User: What is the target, and where does the binder sit?

Expert: It is a radical SAM domain protein from Desulfamplus magnetovallimortis, possibly just one domain. The site comprises a strand, a neighboring helix and nearby loops. Every structure here is predicted, and each verdict on binding is computed from it, not measured.

User: Here is the target: MAQKAGVSVISFGVESKNRSILNYYNKSIDFKLLDEILEEADRVGVFTIGNFIVGAPDDDEETIQESLNYAIHSRFDDVNVKLLDYMIGSELYERLPENIKKGHIHLFSCSENGLTKHSKAELMAFQDKFLTEFQNSRKLKLLMKINKNGPPYYTEKIG

And the starting minibinder, our first parent: MKRYVIFIDFDGDRVHLHIVPDDDDDDDDDDDDDGSVDVDIPASQLLEDWEETFEKLIEIAKK

A model of the two together, with the target as the first chain:
Amino acid sequence: MAQKAGVSVISFGVESKNRSILNYYNKSIDFKLLDEILEEADRVGVFTIGNFIVGAPDDDEETIQESLNYAIHSRFDDVNVKLLDYMIGSELYERLPENIKKGHIHLFSCSENGLTKHSKAELMAFQDKFLTEFQNSRKLKLLMKINKNGPPYYTEKIG
Amino acid sequence: MKRYVIFIDFDGDRVHLHIVPDDDDDDDDDDDDDGSVDVDIPASQLLEDWEETFEKLIEIAKK
């Protein structure tokens, strides 16, 4: 069993389900392979986390929804969603125009910083929606299991 | 009983694995992080022999 090796958690850098957004991050993901890895982790009882980022310049509600739909229908146990933050020393930061960088050691990707069309508040709303809908999908799945198998002493009609 | 967290990043048909001990009593020493391992392997290797692969990588992390 894979858990005999002592692996408690596997955390995956997914970032986005959208190919164009992934290309912005200089990433290429074989999602068929990812799904197979997740299926195996689930079979052997290893906890899995998907990490997503919102705020690439071309990110919008549709590309973020694409990632959310993937996450909900995946076997991930949990997700993290972060706003894109350009950190000094990173490749993405180094490609920013100098009139944007202006000596900042990091910059959130938002319209306030001239980096995307969405305000920081709008991106945080996308982040919150992503997390809320994902968590709701996992709570409903658990409730359906309880109702089907219901523990004898604590079963109540949901109502 | 020692446990590990694995961070996986995809790069096409390869994956980068960052393996970190999941306990609180490590790091007597700031200059030398003996508890983590970074490797790049073919992604297919995870599927074909994932138990052996992780055992080998964990063994490297232990030194």
């Amino acid at each position: 069993m894979a858990q005999k090796a002592g692996v408690s958690v596997i955390s995956f850098g997914v970032e986005s389900k959208n190919r164009s957004i992934l290309n912005y991050y200089n990433k290429s993901i074989d999602f068929k392979l990812l799904d197979e890895i997740l299926e195996e982790a689930d079979r052997v009882g290893v906890f899995t986390i998907g990490n997503f980022i919102v705020g690439a310049p071309d990110d919008d509600e549709e590309t973020i929804q694409e990632s959310l739909n993937y996450a909900i229908h995946s076997r991930f146990d949990d997700v993290n969603v972060k706003l894109l933050d350009y950190m000094i020393g990173s490749e993405l930061y180094e490609r920013l125009p100098e009139n944007i960088k202006k000596g900042h050691i990091h910059l959130f990707s938002c319209s306030e910083n001239g980096l995307t069309k969405h305000s920081k508040a709008e991106l945080m709303a996308f982040q919150d929606k992503f997390l809320t809908e994902f968590q709701n999908s996992r709570k409903l799945k658990l409730l359906m299991k309880i109702n089907k198998n219901g523990p004898p002493y604590y079963t109540e009609k949901i109502g | 009983m020692k446990r590990y967290v694995i961070f996986i990043d995809f790069d096409g048909d390869r994956v980068h694995l960052h393996i970190v001990p999941d306990d609180d009593d490590d790091d007597d020493d700031d200059d030398d992080d003996d508890g983590s391992v970074d490797v790049d392997i073919p992604a297919s290797q995870l599927l074909e022999d994932w138990e052996e692969t992780f055992e080998k990588l964990i063994e490297i992390a232990k030194k």

The first variant has A43V and L46W, where binder Ala43 touches target Leu33 and Leu46 touches target Ile37. What happens?

Expert: Predicted affinity decreases. Trp46 reaches both target residues, but Val43 loses its contact and binder Leu47 leaves the target helix. Added bulk may disturb the fit.

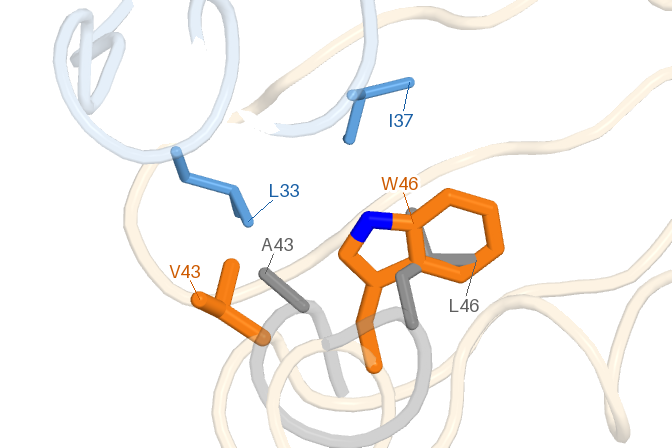
A43V and L46W near target Leu33 and Ile37, old binder overlaid, with old side chains gray, new orange and target residues blue. In every panel, a dashed line is a polar contact in that particular model; the text counts only contacts that most of the models share.

User: What about K2Q and D22F, in loops? Lys2 grazes target Gly6, and Asp22 hydrogen-bonds to target Ser8.

Expert: This variant is expected to be a stronger binder and becomes the parent. Gln2 still grazes Gly6, while Phe22 has no steady partner. The contacts don't explain the gain.

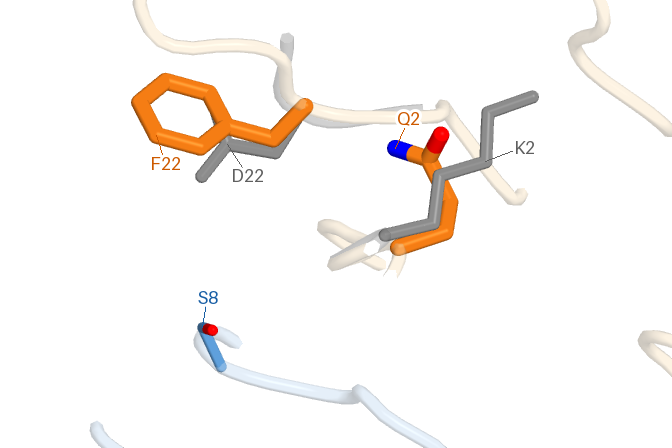
K2Q and D22F with target Ser8.

User: And F7Y with E51N? Phe7, on the binder's strand, meets target Ser11; Glu51, on its second helix, meets target Met1 and Lys4.

Expert: Predicted affinity holds steady, so the parent stays. Tyr7 keeps Ser11, and Asn51 hydrogen-bonds to the backbone of target Ala2 and Lys4, perhaps an even trade.

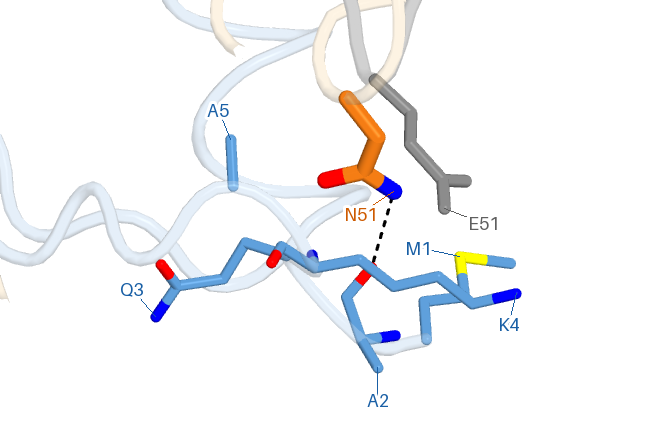
E51N beside target Met1 through Ala5.

User: Next come L46F and E51I, replacing the partners of target Ile37 and of Met1 and Lys4.

Expert: A much weaker binder is expected. Phe46 keeps Ile37, but binder Leu47 loses it, and Ile51 only brushes the target. Either mutation could be responsible.

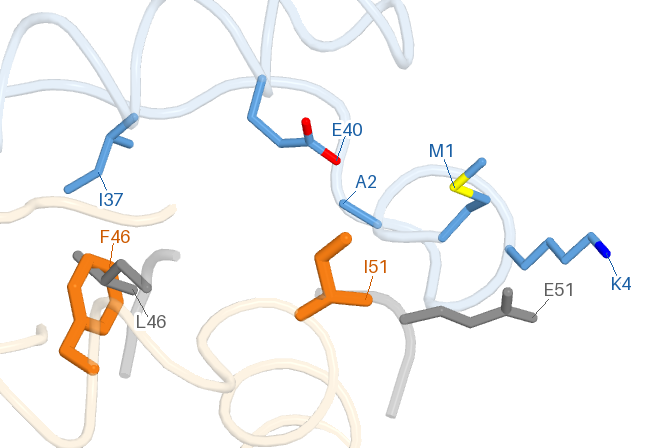
L46F and E51I near target Met1, Lys4, Ile37 and Glu40.

User: How about F7Y with L46S, at the contacts with target Ser11 and Ile37?

Expert: Predicted affinity decreases sharply, and no reliable pose emerges. F7Y seemed tolerated earlier, so suspicion falls on serine, which offers little nonpolar surface.

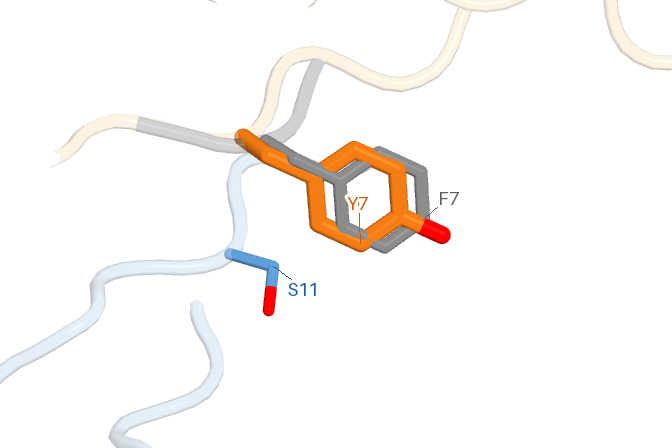
F7Y beside target Ser11.

User: Now I6A and W50M. Ile6 touches target Val7 and Ile10, with backbone bonds to Val9 and Ser11. Trp50 covers target Ile10, Ile37, Glu40, Ala41 and Val44.

Expert: Predicted affinity increases, and both mutations carry forward. Ala6 keeps the backbone bonds and Ile10; Met50 keeps Ile10, Glu40 and Ala41. Smaller side chains may fit together better around Ile10, though neither is tested alone.

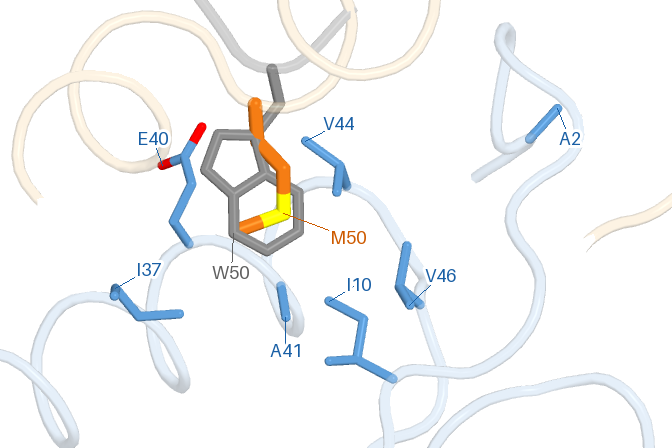
W50M among target Ile10, Ile37, Glu40, Ala41 and Val44.

User: What of I8L, L46W and M50Q? Ile8 pairs with the target strand and touches Ile10 and Phe12. Leu46 now only skims target Ile37 and Glu40, and Met50 lies on target Ile10, Glu40 and Ala41.

Expert: The variant is expected to be a far weaker binder, with no dependable pose. A polar amide beside Ile10 may be costly, but the three mutations can't be separated.

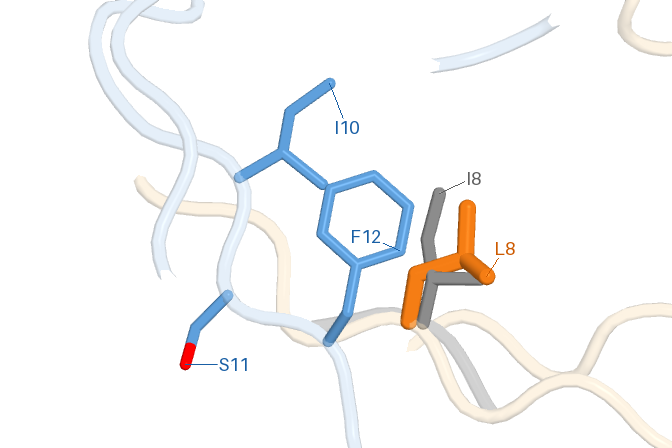
I8L near target Ile10, Ser11 and Phe12.

User: And M1S with E51Y? Binder Met1 grazes target Lys4 through Gly6; Glu51 contacts target Lys4 and Val44.

Expert: Predicted affinity is essentially unchanged, and the parent stays. Ser1 makes no steady contact, while Tyr51 lies along target Gln3 through Ala5. That loop seems to accept varied partners.

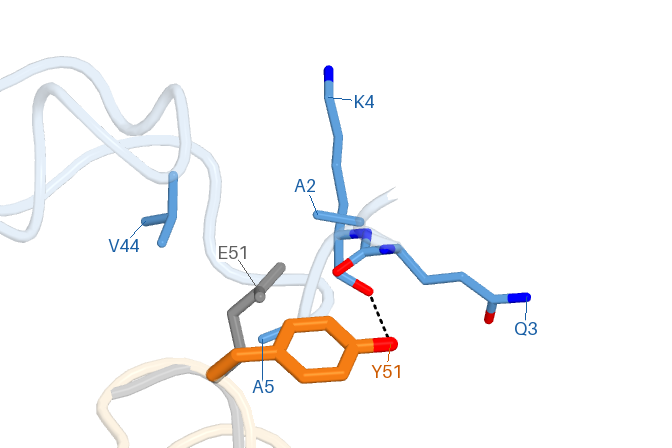
E51Y near target Gln3, Lys4, Ala5 and Val44.

User: What do M50F and F54Y do? Met50 and Phe54 share target Ile10, and Phe54 also touches target Val7.

Expert: They decrease predicted affinity greatly, although the contacts persist and Phe50 adds target Val44. The ring might crowd the site, or Tyr54's hydroxyl might suit nonpolar neighbors poorly.

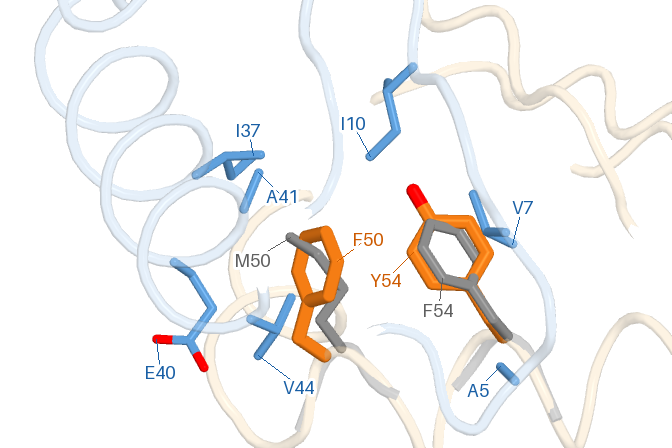
M50F and F54Y near target Val7, Ile10, Ala41 and Val44.

User: Take D9S, L47M and F54Y. Asp9 forms a salt bridge with target Lys27, near the like-charged Glu15. Leu47 touches target Glu36 and Ile37, and Phe54 touches target Val7 and Ile10.

Expert: Expect a much weaker binder, without a trustworthy pose. Serine cannot form the salt bridge, and F54Y recurs, so there are several suspects.

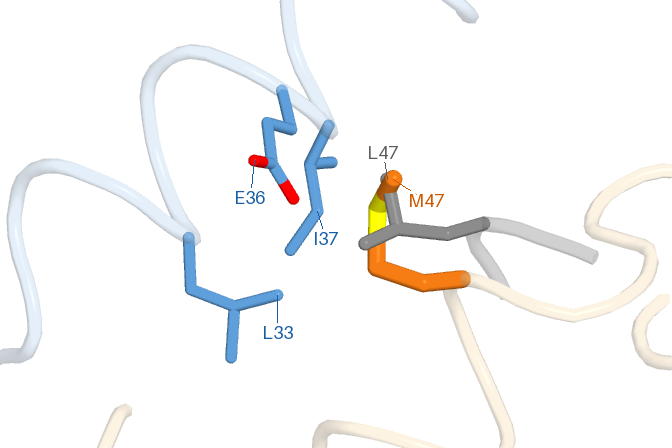
L47M near target Leu33, Glu36 and Ile37.

User: How about F7T, F10W and L47M? Phe7 meets target Ser11, Phe10 nestles among target Phe12, Ile29, Leu34 and Ile37, and Leu47 meets target Glu36 and Ile37.

Expert: Predicted affinity decreases steeply. Thr7 hardly reaches Ser11, Trp10 trades Phe12 for target Leu33, and Met47 adds Leu33. Tryptophan may be too large for this hydrophobic pocket.

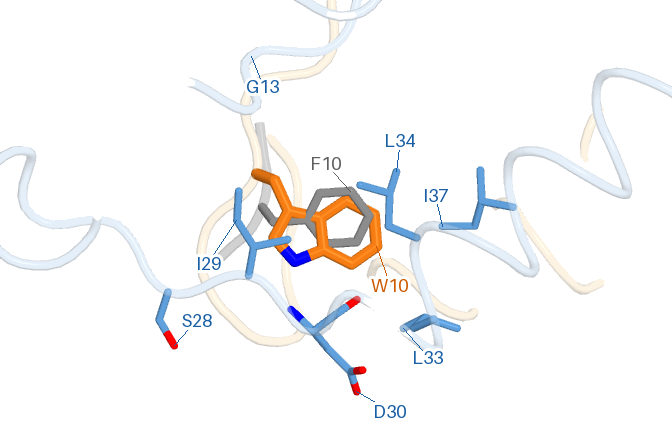
F10W among target Ile29, Leu33, Leu34 and Ile37.

User: And F7Y, L46E and L47M? Phe7 touches target Ser11, while both leucines face target Ile37, Leu46 only lightly.

Expert: A far weaker binder is predicted, and its pose is uncertain. Glu46 could be repelled by target Glu40, though L47M may also contribute.

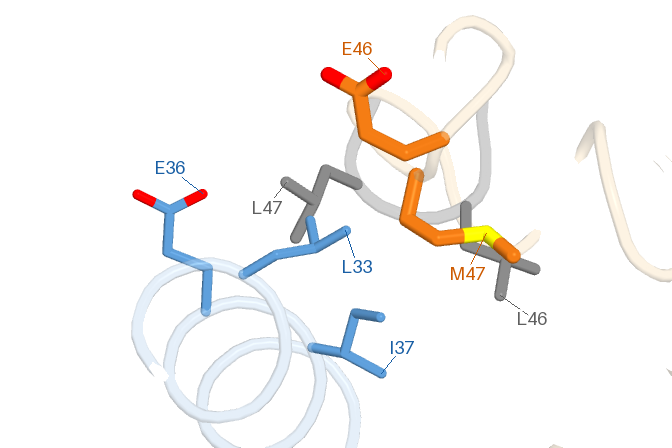
L46E and L47M near target Leu33, Glu36 and Ile37.

User: What about V5I and E51Q? Val5 rests on target Val9, and Glu51 on target Lys4 and Val44.

Expert: Predicted affinity barely moves, so neither is kept. Ile5 retains Val9, and Gln51 retains only Val44, suggesting that the hydrogen bond to Lys4's backbone is dispensable.

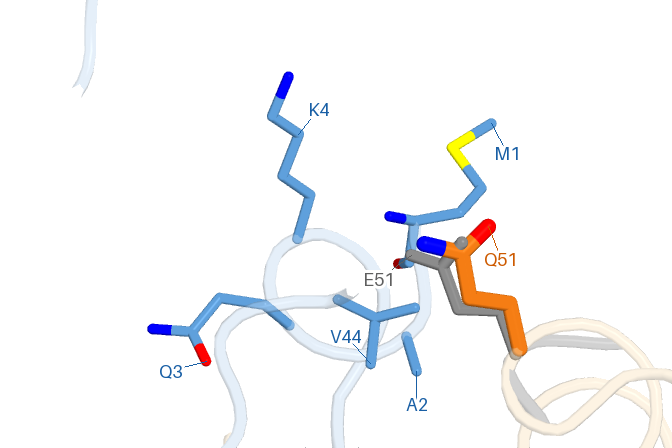
E51Q near target Lys4 and Val44.

User: Now D26T, L47A and E51Q. Loop residue Asp26 has no steady partner, Leu47 touches target Glu36 and Ile37, and Glu51 touches target Lys4 and Val44.

Expert: Predicted affinity increases, making this the parent. Ala47 keeps both contacts, Gln51 touches Lys4, and Thr26 stays free. Binder Ala43 and Leu46 regain target Leu33 and Ile37, and binder Gly12 adds a backbone bond to target Asp30. Alanine may let the helices settle closer, but its effect isn't isolated.

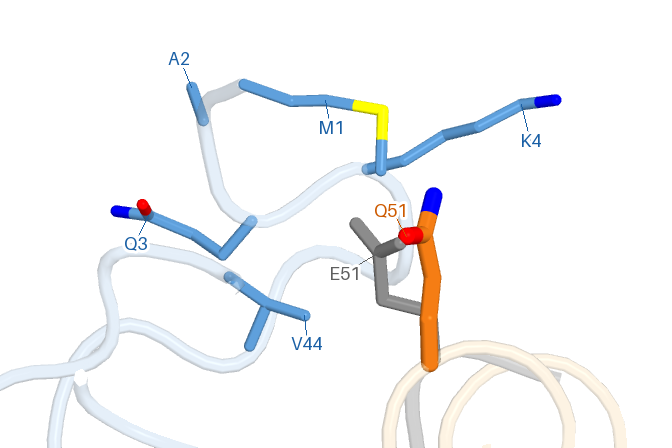
E51Q beside target Met1 through Lys4 and Val44.

User: What follows from Y4H, D9E and F10K? Tyr4 backbone-bonds to target Gly6 and Ser8, Asp9 pairs with target Lys27, and Phe10 contacts target Ile29, Leu33, Leu34 and Ile37.

Expert: Predicted affinity decreases drastically, with no convincing pose. Placing lysine's charge in a hydrophobic pocket is a plausible cause.

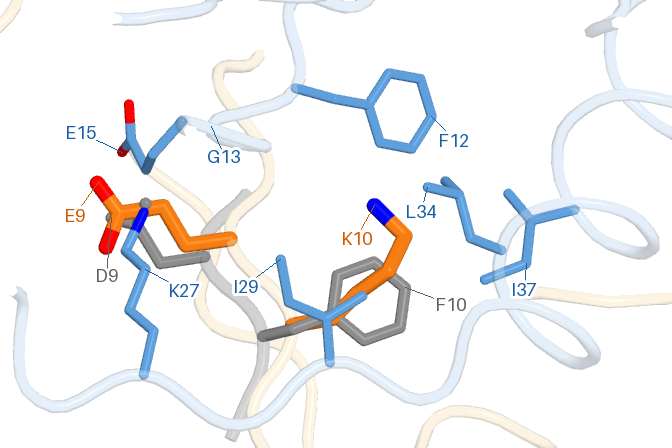
D9E and F10K near target Glu15, Lys27, Ile29, Leu34 and Ile37.

User: And L46R with E55Y, where Leu46 touches target Ile37 and Glu55 touches target Ala5?

Expert: This is expected to be a much weaker binder, and no pose is reliable. Arginine probably suits Ile37 poorly, though Tyr55 may share the blame.

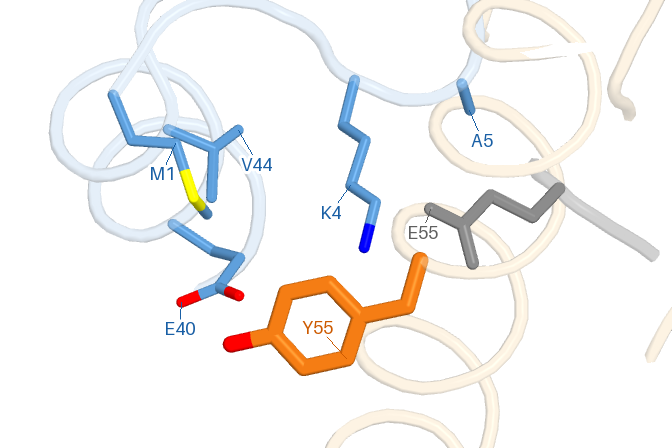
E55Y near target Lys4 and Ala5, overlaid on the parent's pose.

User: How do M50L and E55D fare? Met50 touches target Ile10, Glu40 and Ala41; Glu55 touches target Ala5.

Expert: Predicted affinity stays level, and the parent remains. Leu50 keeps methionine's contacts, probably being similar in size and character. The shorter Asp55 loses Ala5 at no evident cost.

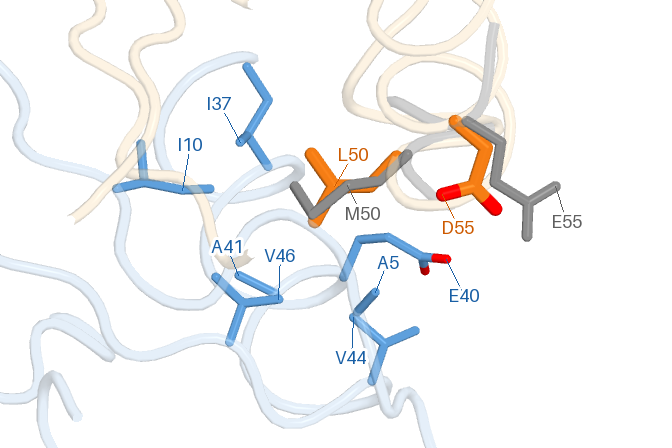
M50L and E55D near target Ala5, Ile10, Glu40 and Ala41.

User: What about R3K and F10Y? Arg3 skims target Gly6 and Ser8, and Phe10 occupies the pocket by target Ile29 and Leu34.

Expert: A weaker binder is expected. Lys3 behaves like arginine. Tyr10 hydrogen-bonds to target Asp30's backbone, but binder Gly12 loses its own bond there, so the hydroxyl may disrupt the fit.

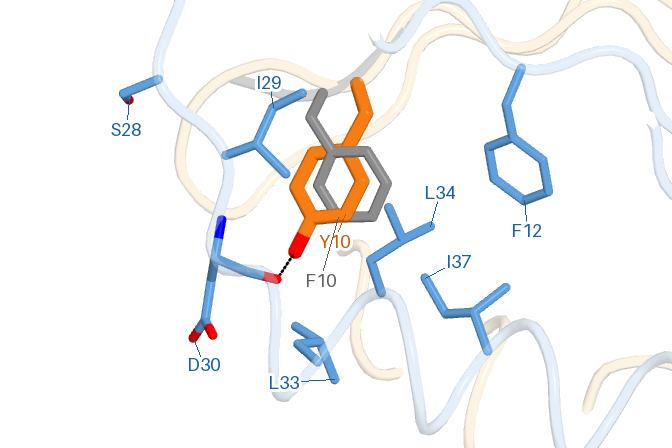
F10Y near target Ile29, Asp30, Leu34 and Ile37.

User: And I8V with E55D? Ile8 touches target Ile10 and Phe12, and Glu55 touches target Ala5.

Expert: Predicted affinity is about the same, so the parent stands. Asp55 again loses Ala5. Val8 preserves the packing and backbone bonds, plausibly because valine also suits strands.

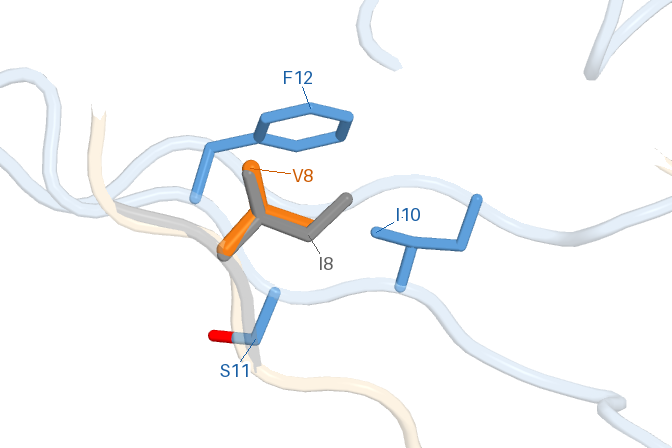
I8V beside target Ile10, Ser11 and Phe12.

User: Which design is best overall?

Expert: The one carrying K2Q, I6A, D22F, D26T, L47A, W50M and E51Q. It has a confidently modelled interface and is expected to be a far stronger binder than the start.

Its sequence is: MQRYVAFIDFDGDRVHLHIVPFDDDTDDDDDDDDGSVDVDIPASQLAEDMQETFEKLIEIAKK

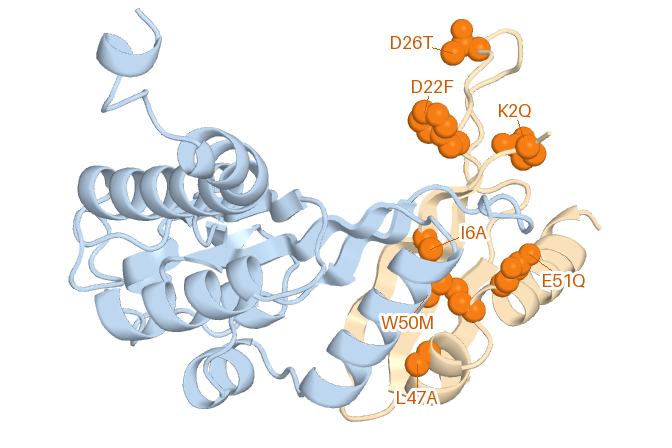
The final complex, target pale blue and binder pale orange, with mutated side chains as orange spheres.

User: So what does this target want?

Expert: The predictions favor a binder strand whose residues 4, 6 and 8 pair through their backbones with target Gly6 through Gly13. Binder position 8 accepts isoleucine or valine, Asp9 faces target Lys27, and Phe10 fills the pocket around target Ile29, Leu34 and Ile37.

Elsewhere they favor compact nonpolar packing: Ala43, Leu46 and Ala47 against the target helix, and Ala6, Phe54 and methionine or leucine at 50 around target Ile10. Position 51 tolerates several polar side chains.

They disfavor larger, polar or charged replacements at 10 and 46, methionine at 47, aromatic bulk at 50 and tyrosine at 54. Every variant combines mutations, so each preference is an inference.